Student: What is the target, and where does the binder sit?

Tutor: It is a Nudix hydrolase domain-containing protein from Anaerolineales. The site is a largely hydrophobic patch of strands and neighbouring loops, covered by helices 2 and 3 of a 72-residue minibinder. All structures and outcomes here are computed predictions, untested by experiment.

Student: The target sequence is: MATIVCYDIHGNAVPVAAEAITFRPAVYGIFIENNQVLLQKQAQTDLWHPPGTMLTTSDPPTQVIRHYFRQITGLTPVIGSLLFVEDQYFLDEERRAWKLSAMYYGLERPLTTATSLTESEEASQTQWVPLTELQREQFQFGYEAVQAGKLQQKL

The starting binder is: MSVREEVRRMIEELERLRRSPEATPAAREFLSAAIQYQRRVLDDGRDLEEYRGQFQALARNAIAWFEISKPR

Backbone model:
Amino acid sequence: MATIVCYDIHGNAVPVAAEAITFRPAVYGIFIENNQVLLQKQAQTDLWHPPGTMLTTSDPPTQVIRHYFRQITGLTPVIGSLLFVEDQYFLDEERRAWKLSAMYYGLERPLTTATSLTESEEASQTQWVPLTELQREQFQFGYEAVQAGKLQQKL
Amino acid sequence: MSVREEVRRMIEELERLRRSPEATPAAREFLSAAIQYQRRVLDDGRDLEEYRGQFQALARNAIAWFEISKPR
């Protein structure tokens, strides 16, 4: 019986039978403006991650991240390229094991929109974080995707 | 078989699934994203050995989601 290491909400490594793991795609957005990236913080670990959510079988990835991002910021983004992908293995609070196929899309402000984002950090739990301050150890996940977005900005 | 040829064959398989009448719109979009990502990495001159694991994982995930998404 094959096992796969999953990480619980506190970061502990837990071996799990491969058959017990539920597969789900997930989509995240990398939104960089003014040398800052928009991130959310996981409450249990106090670590950063990009905003995003899991898909259902009826959900196109770009439709999901467009809708999710608008819900948390008030801005409907233009969906850019797929910047980075990775598998994530974790246990949720109910001890369910997940394999997430994480897709990280670049997000951009529409050329016709200059509106400031709606930022209720308490409601949406998002913050603008300077790119110069980021270190891998500060991230729950998605550090490499932010670096890919940062690199693309310089092109 | 080189990594470049391996990636091209993976793209061909994903394209075949994307054209399948069994592909739902959501699954088709995931397949499209996987194909576009792999093509961009090929075109950008990146070190394909370094990305090999990502390509294999992405292809497997797209195929798995296609199968899960099919009407029963």
């Amino acid at each position: 019986m094959a096992t796969i290491v999953c990480y619980d909400i506190h970061g502990n490594a837990v071996p799990v039978a491969a058959e017990a793991i539920t597969f789900r795609p997930a989509v995240y957005g990398i939104f960089i403006e003014n040398n800052q990236v928009l991130l959310q913080k996981q409450a249990q670990t106090d670590l950063w991650h990009p905003p995003g959510t899991m898909l259902t079988t009826s959900d196109p990835p770009t439709q999901v991240i467009r809708h999710y991002f608008r819900q948390i910021t008030g801005l409907t983004p233009v969906i850019g390229s797929l910047l980075f992908v990775e598998d994530q293995y974790f246990l949720d609070e109910e001890r369910r094991a997940w394999k997430l196929s994480a897709m990280y899309y670049g997000l951009e402000r529409p050329l016709t929109t200059a509106t400031s984002l709606t930022e209720s950090e308490e409601a949406s739990q998002t913050q603008w974080v300077p790119l110069t301050e980021l270190q891998r150890e500060q991230f729950q996940f998605g550090y490499e995707a932010v670096q890919a977005g940062k690199l693309q900005q310089k092109l | 078989m080189s990594v470049r040829e391996e990636v091209r064959r993976m793209i061909e398989e994903l394209e075949r699934l994307r054209r399948s009448p069994e592909a739902t719109p959501a699954a088709r979009e995931f397949l499209s994203a996987a194909i576009q990502y792999q093509r961009r990495v090929l075109d950008d001159g990146r070190d394909l050995e370094e990305y090999r694991g990502q390509f294999q994982a992405l292809a497997r995930n797209a195929i798995a989601w296609f199968e899960i998404s099919k009407p029963r």

Step 1 mutates binder helix 2 with F30M, A33G and Y37F. What happens?

Tutor: F30 rests on target P25 and M103, A33 grazes L82 and Y105, and Y37 covers L82, F84 and V85. The variant is predicted to bind far worse. M30 adds target P61, but F37 only brushes L82 and L83. Lost packing and a helix loosened by glycine may both contribute.

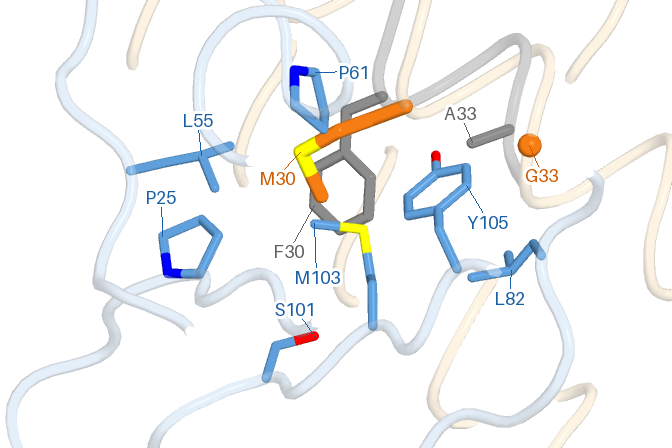
F30M and A33G near target P25, L82 and M103, with old side chains gray, new ones orange and target residues blue. Only one of the repeated predictions is pictured each time, with dashes for its possible hydrogen bonds; the text follows the consensus of the predictions, so the two can differ.

Student: What about E29V, Y37F and S69N in step 2?

Tutor: E29 lies against target P60 and P61 and hydrogen-bonds to T62. Y37 covers the target strand around F84, and S69 skims T57. The set is predicted to be very damaging, with no reliable placement of the binder. Valine cannot make glutamate's hydrogen bonds, which is one possible cause.

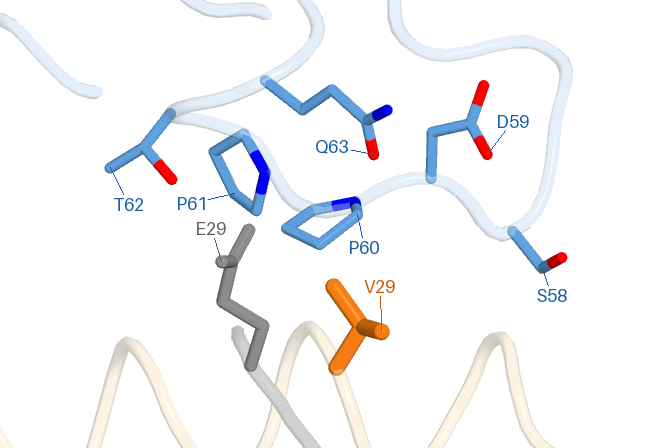
E29V beside target P60, P61 and T62.

Student: And step 3, with A26S, R40K and N61F?

Tutor: A26 meets target S58 to P60, and R40 hydrogen-bonds to the backbone of L82. N61 touches target F23 and bonds to D87, K99 and S101. Predicted binding is far worse and the docking uncertain. Disturbing both polar attachments together may be too costly.

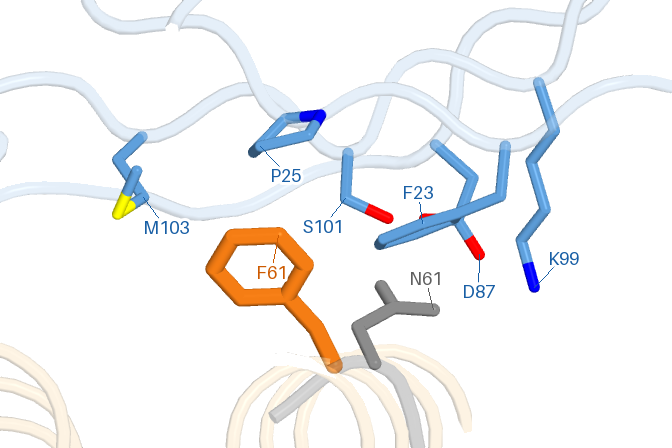
N61F among target F23, D87, K99 and S101.

Student: Step 4 brings A26W, L58M and A64Y. How do they fare?

Tutor: A26 adjoins the target's S58 loop, L58 contacts its V85, and A64 its F23. These mutations are predicted to be severely damaging, and no clear binding mode emerges. Large rings may not fit where the alanines sit.

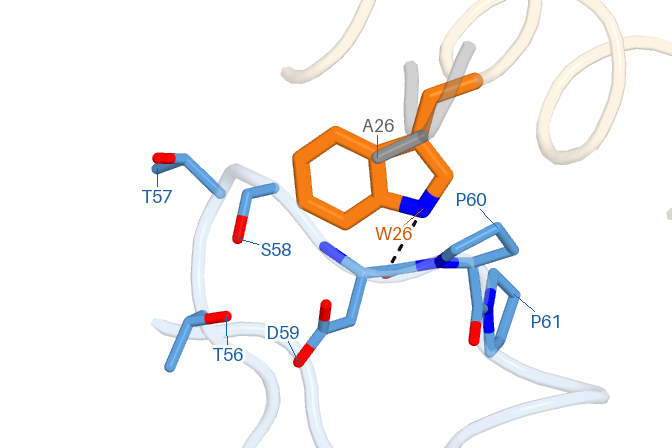
A26W beside target S58, D59 and P60.

Student: What does W65F do alone in step 5?

Tutor: W65 spans target F23, R24, P25, T56 and T57. With phenylalanine, the design is predicted to bind far worse and has no dependable pose. The smaller ring probably cannot bridge strand and loop as the indole does.

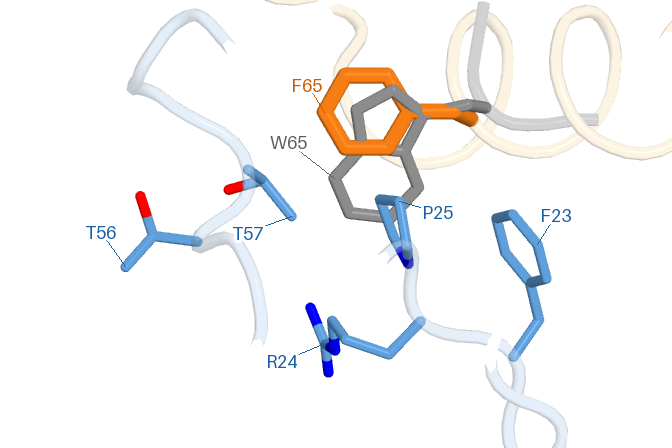
W65F near target F23, P25 and T57.

Student: Step 6 combines Y37M, L58I and W65N. What follows?

Tutor: Y37 and L58 both touch target V85, while W65 reaches from P25 to T57. The combination is predicted to be highly damaging, leaving the complex unresolved. Losing the indole could be enough, given the previous step.

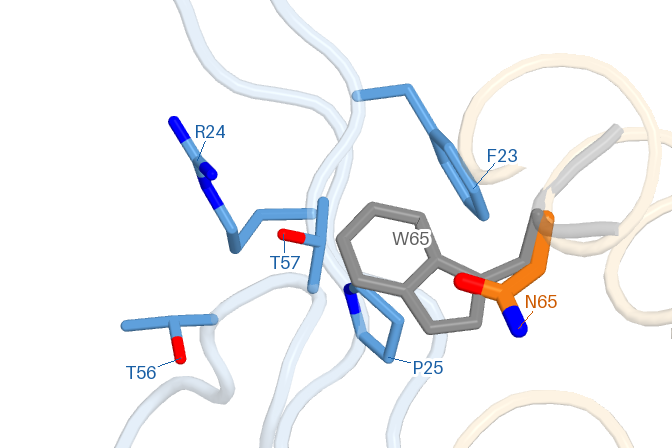
W65N laid onto the earlier pose, near target F23, P25 and T57.

Student: How about E29H, A64I and S69H in step 7?

Tutor: E29 bonds to target T62, A64 touches F23, and S69 just reaches T57. This variant is predicted to bind much worse, so the starting design remains the incumbent. No trustworthy contacts are available to explain it, though losing the carboxylate is a suspect.

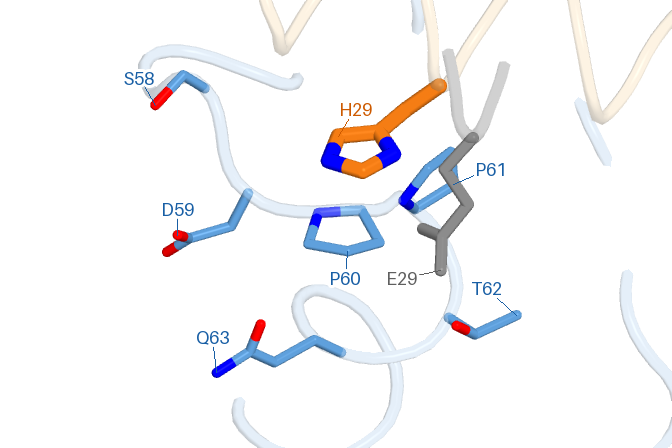
E29H beside target P60, P61 and T62.

Student: Step 8 puts L58V, A64E and I68L into helix 3. With what result?

Tutor: L58 sits on target V85 and A64 on F23, while I68 only grazes F23 and T57. The set is predicted to be strongly advantageous and becomes the incumbent. V58 keeps target V85, L68 settles against F23, and E64 retains F23 while forming a salt bridge with K99. Binder A33 also closes onto target L82 and Y105, although A26 and F30 lose some contact. The charge pair and closer packing plausibly help, but their shares cannot be separated.

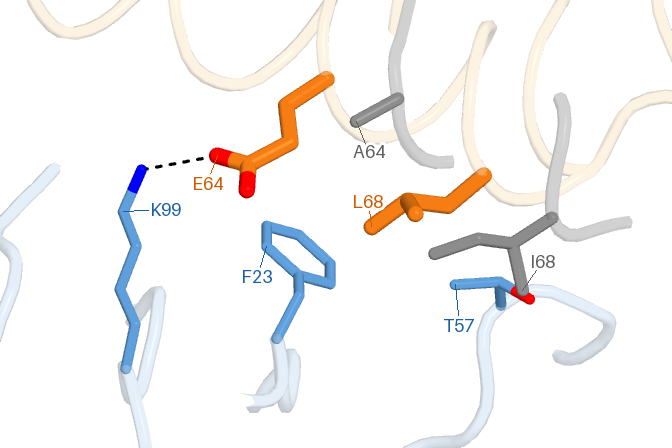
A64E and I68L with target F23, T57 and K99.

Student: What of V58A, R60Y and N61W in step 9?

Tutor: V58 and N61 touch target V85. R60 forms a salt bridge with target D87, close to the like-charged K99, and N61 bonds to D87 and S101. The design is predicted to bind far worse than the incumbent, with no settled orientation. Removing both partners of D87 may leave its charge poorly satisfied.

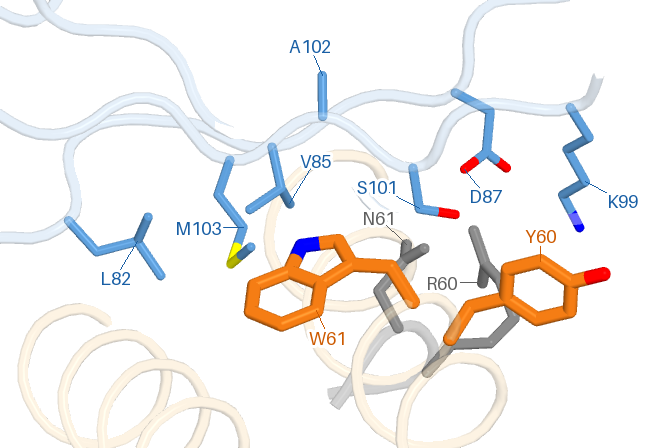
N61W and R60Y near target V85, D87 and S101.

Student: And Y37L, W65T and S69M in step 10?

Tutor: Y37 and S69 touch the target only lightly, but W65 now nestles among its P25, L55, T57, P61 and M103 and bonds to the T57 backbone. The mutations are predicted to be very damaging. The pose is uncertain, perhaps because threonine leaves that hollow mostly empty.

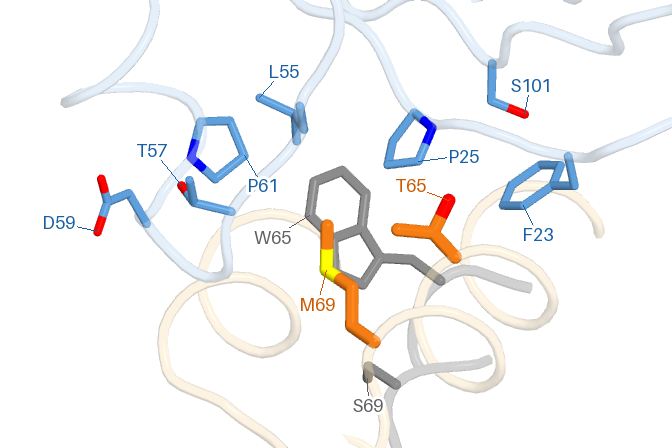
W65T and S69M near target P25, L55 and T57.

Student: Step 11 is E64D. Does the shorter acid matter?

Tutor: E64 leans on target F23 and pairs with K99. The mutation is predicted to be tolerated, with essentially no change, and the incumbent keeps E64. Aspartate preserves both interactions, suggesting that either length serves.

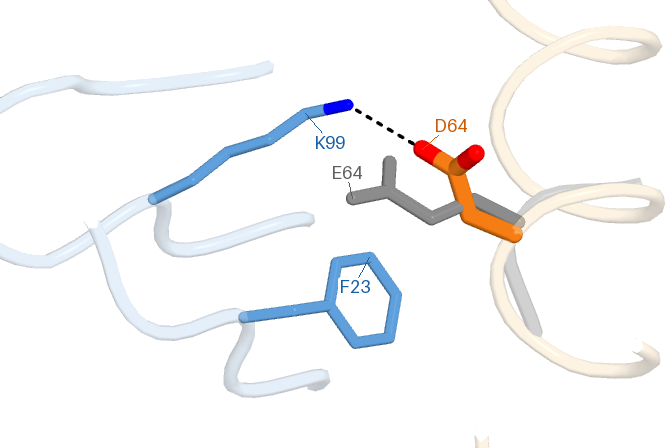
E64D with target F23 and K99.

Student: Step 12 has A26P, E29M and W65V. What is expected?

Tutor: A26 touches target S58, E29 bonds to T62, and W65 fills the hollow by P25. Binding is predicted to be much worse, without a credible arrangement of the chains. The hydrogen bonds and indole are probably missed, and proline may strain the helix.

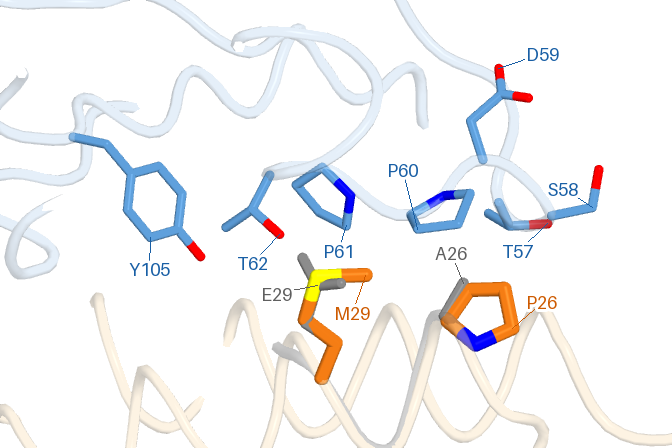
E29M and A26P laid onto the earlier pose, near target S58, P60 and T62.

Student: What comes of F30A, A34S and R40H in step 13?

Tutor: F30 presses on target M103, A34 brushes L82, and R40 bonds to that leucine's backbone. The set is predicted to be damaging. A30 hardly reaches target M103, H40 makes no lasting contact, and binder N61 and W65 lose hydrogen bonds. Alanine and histidine may simply be too short.

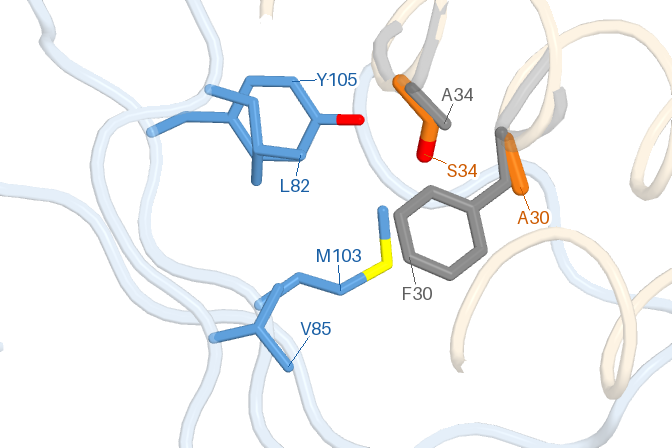
F30A and A34S near target L82 and M103.

Student: Step 14 introduces R19A, N61F and S69T. How does it compare?

Tutor: R19, in helix 1, has no stable target contact. N61 touches target V85 and bonds to D87 and S101, and S69 skims T57. This design is predicted to bind better and becomes the incumbent. F61 lies across target V85, S101, A102 and M103, T69 rests on T57, and R40 gains a hydrogen bond to Q152. Burying a ring may repay the lost polar bonds. Yet N61F also appears in step 3, so its companions or background seem to matter.

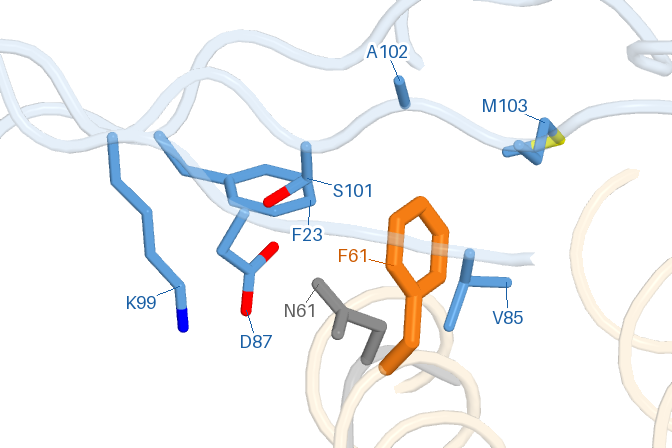
N61F among target V85, S101, A102 and M103.

Student: And F30V alone, in step 15?

Tutor: F30 contacts target L82 and M103. Valine is predicted to be advantageous and joins the incumbent. It touches target P61 and M103, while binder A26, A33 and A57 gain contact with target P60, L82 and V85, respectively. A compact hydrophobic group probably lets the helices seat closer while still filling the space.

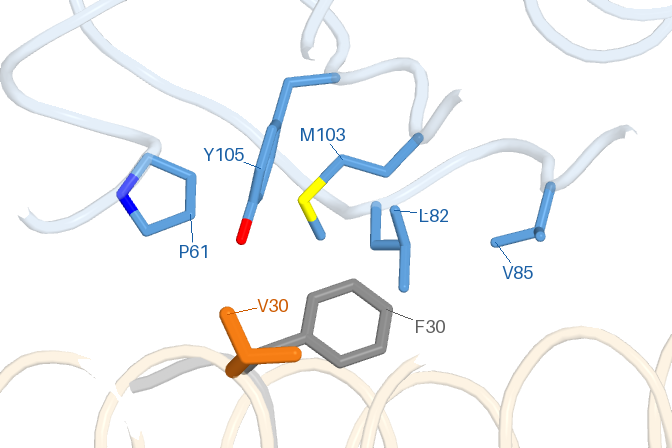
F30V near target P61, L82 and M103.

Student: What does E29F do in step 16?

Tutor: E29 lies on target P60 and T62, bonding to the threonine's side chain and backbone. The mutation is predicted to be highly damaging. F29 covers target P60, P61 and T62, but the hydrogen bonds vanish. Packing apparently cannot replace them, which fits the valine, histidine and methionine variants too.

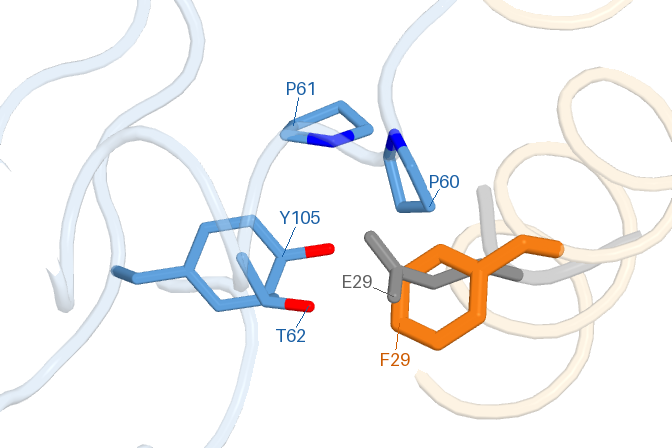
E29F beside target P60, P61 and T62.

Student: Step 17 tries V58L, F61Y and L68I. What happens?

Tutor: V58 touches target V85, F61 sits among F23, P25, V85, S101 and M103, and L68 meets F23, P25 and T57. The variant is predicted to bind far worse and cannot be placed reliably. Burying tyrosine's hydroxyl may be costly, as may restoring the starting residues at 58 and 68.

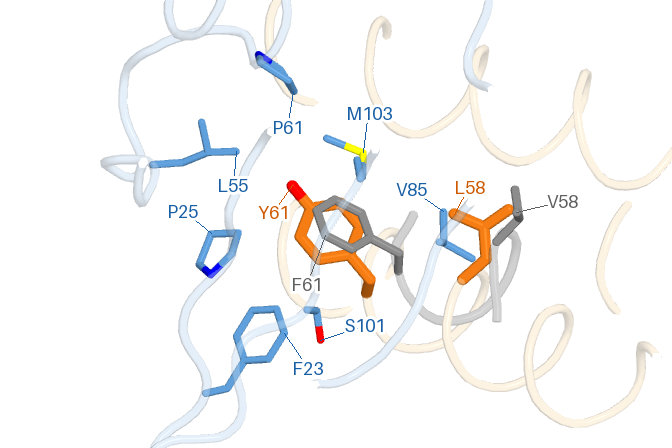
F61Y and V58L near target F23, V85 and M103.

Student: How do A34I, R46V and R60Y fare in step 18?

Tutor: A34 grazes target L82, R46 reaches from a binder loop to target L151, and R60 pairs with D87. They are predicted to be severely damaging, leaving the binding mode unclear. Crowding at 34 or losing the arginines' contacts could be responsible.

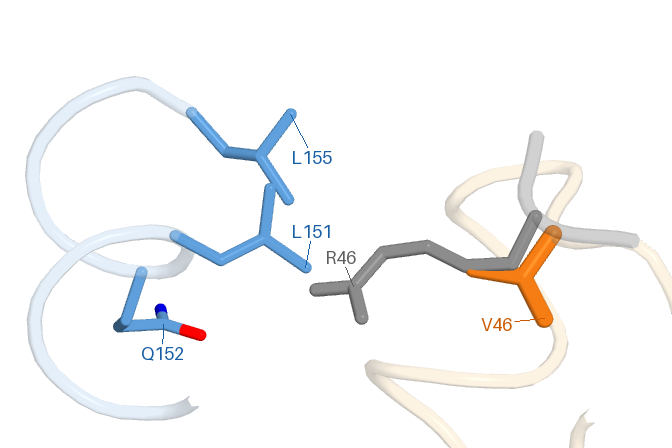
R46V laid onto the earlier pose, near target L151, Q152 and L155.

Student: And A33K, A57G and T69F in step 19?

Tutor: A33 fits against target L82 and Y105, A57 against V85, and T69 against T57. Much worse binding is predicted, with no convincing pose. A long, charged lysine seems ill suited to that tight spot, and glycine may weaken helix 3.

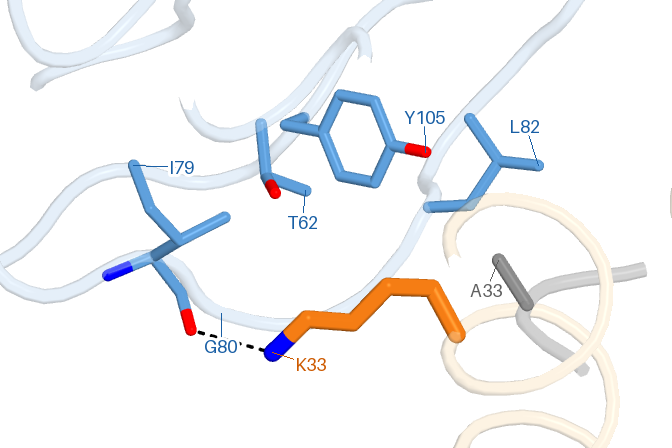
A33K near target T62, L82 and Y105.

Student: Which design is best overall?

Tutor: The incumbent from step 15, which is predicted to bind far better than the start. It carries R19A, F30V, L58V, N61F, A64E, I68L and S69T.

Its sequence is: MSVREEVRRMIEELERLRASPEATPAAREVLSAAIQYQRRVLDDGRDLEEYRGQFQAVARFAIEWFELTKPR

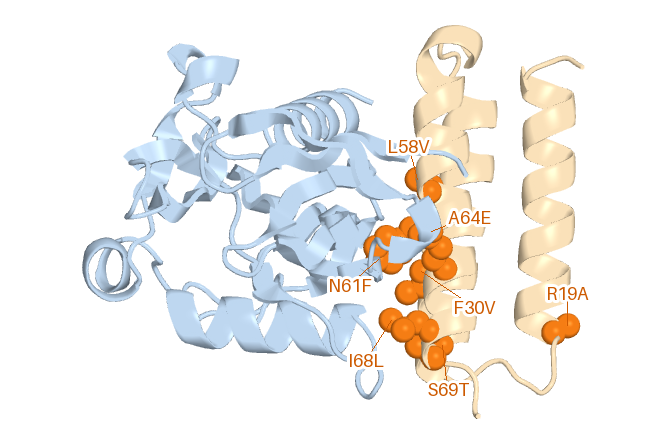
The final complex, with the target pale blue, the binder pale orange and side chains that differ from the start as orange spheres.

Student: So what does this target want from a binder?

Tutor: The predictions favor a closely fitted hydrophobic centre with polar anchors around it. Single mutations give the firmest lessons: tryptophan at binder position 65 beside target P25, glutamate at 29 to hydrogen-bond with target T62, and valine over phenylalanine at 30 against target M103. Either acid at 64 can pair with target K99.

Grouped mutations suggest the rest. Binder F61, V58 and L68 cover the target surface from V85 to F23, small A33 and A57 allow a close approach, and R40 and R60 reach the target's L82 backbone and D87. The predictions argue against shrinking W65 or trading the hydrogen bonds of E29 for bulk. More tentatively, they disfavor glycine in the contact helices, large residues at the snug alanine positions, and tyrosine or tryptophan at 61.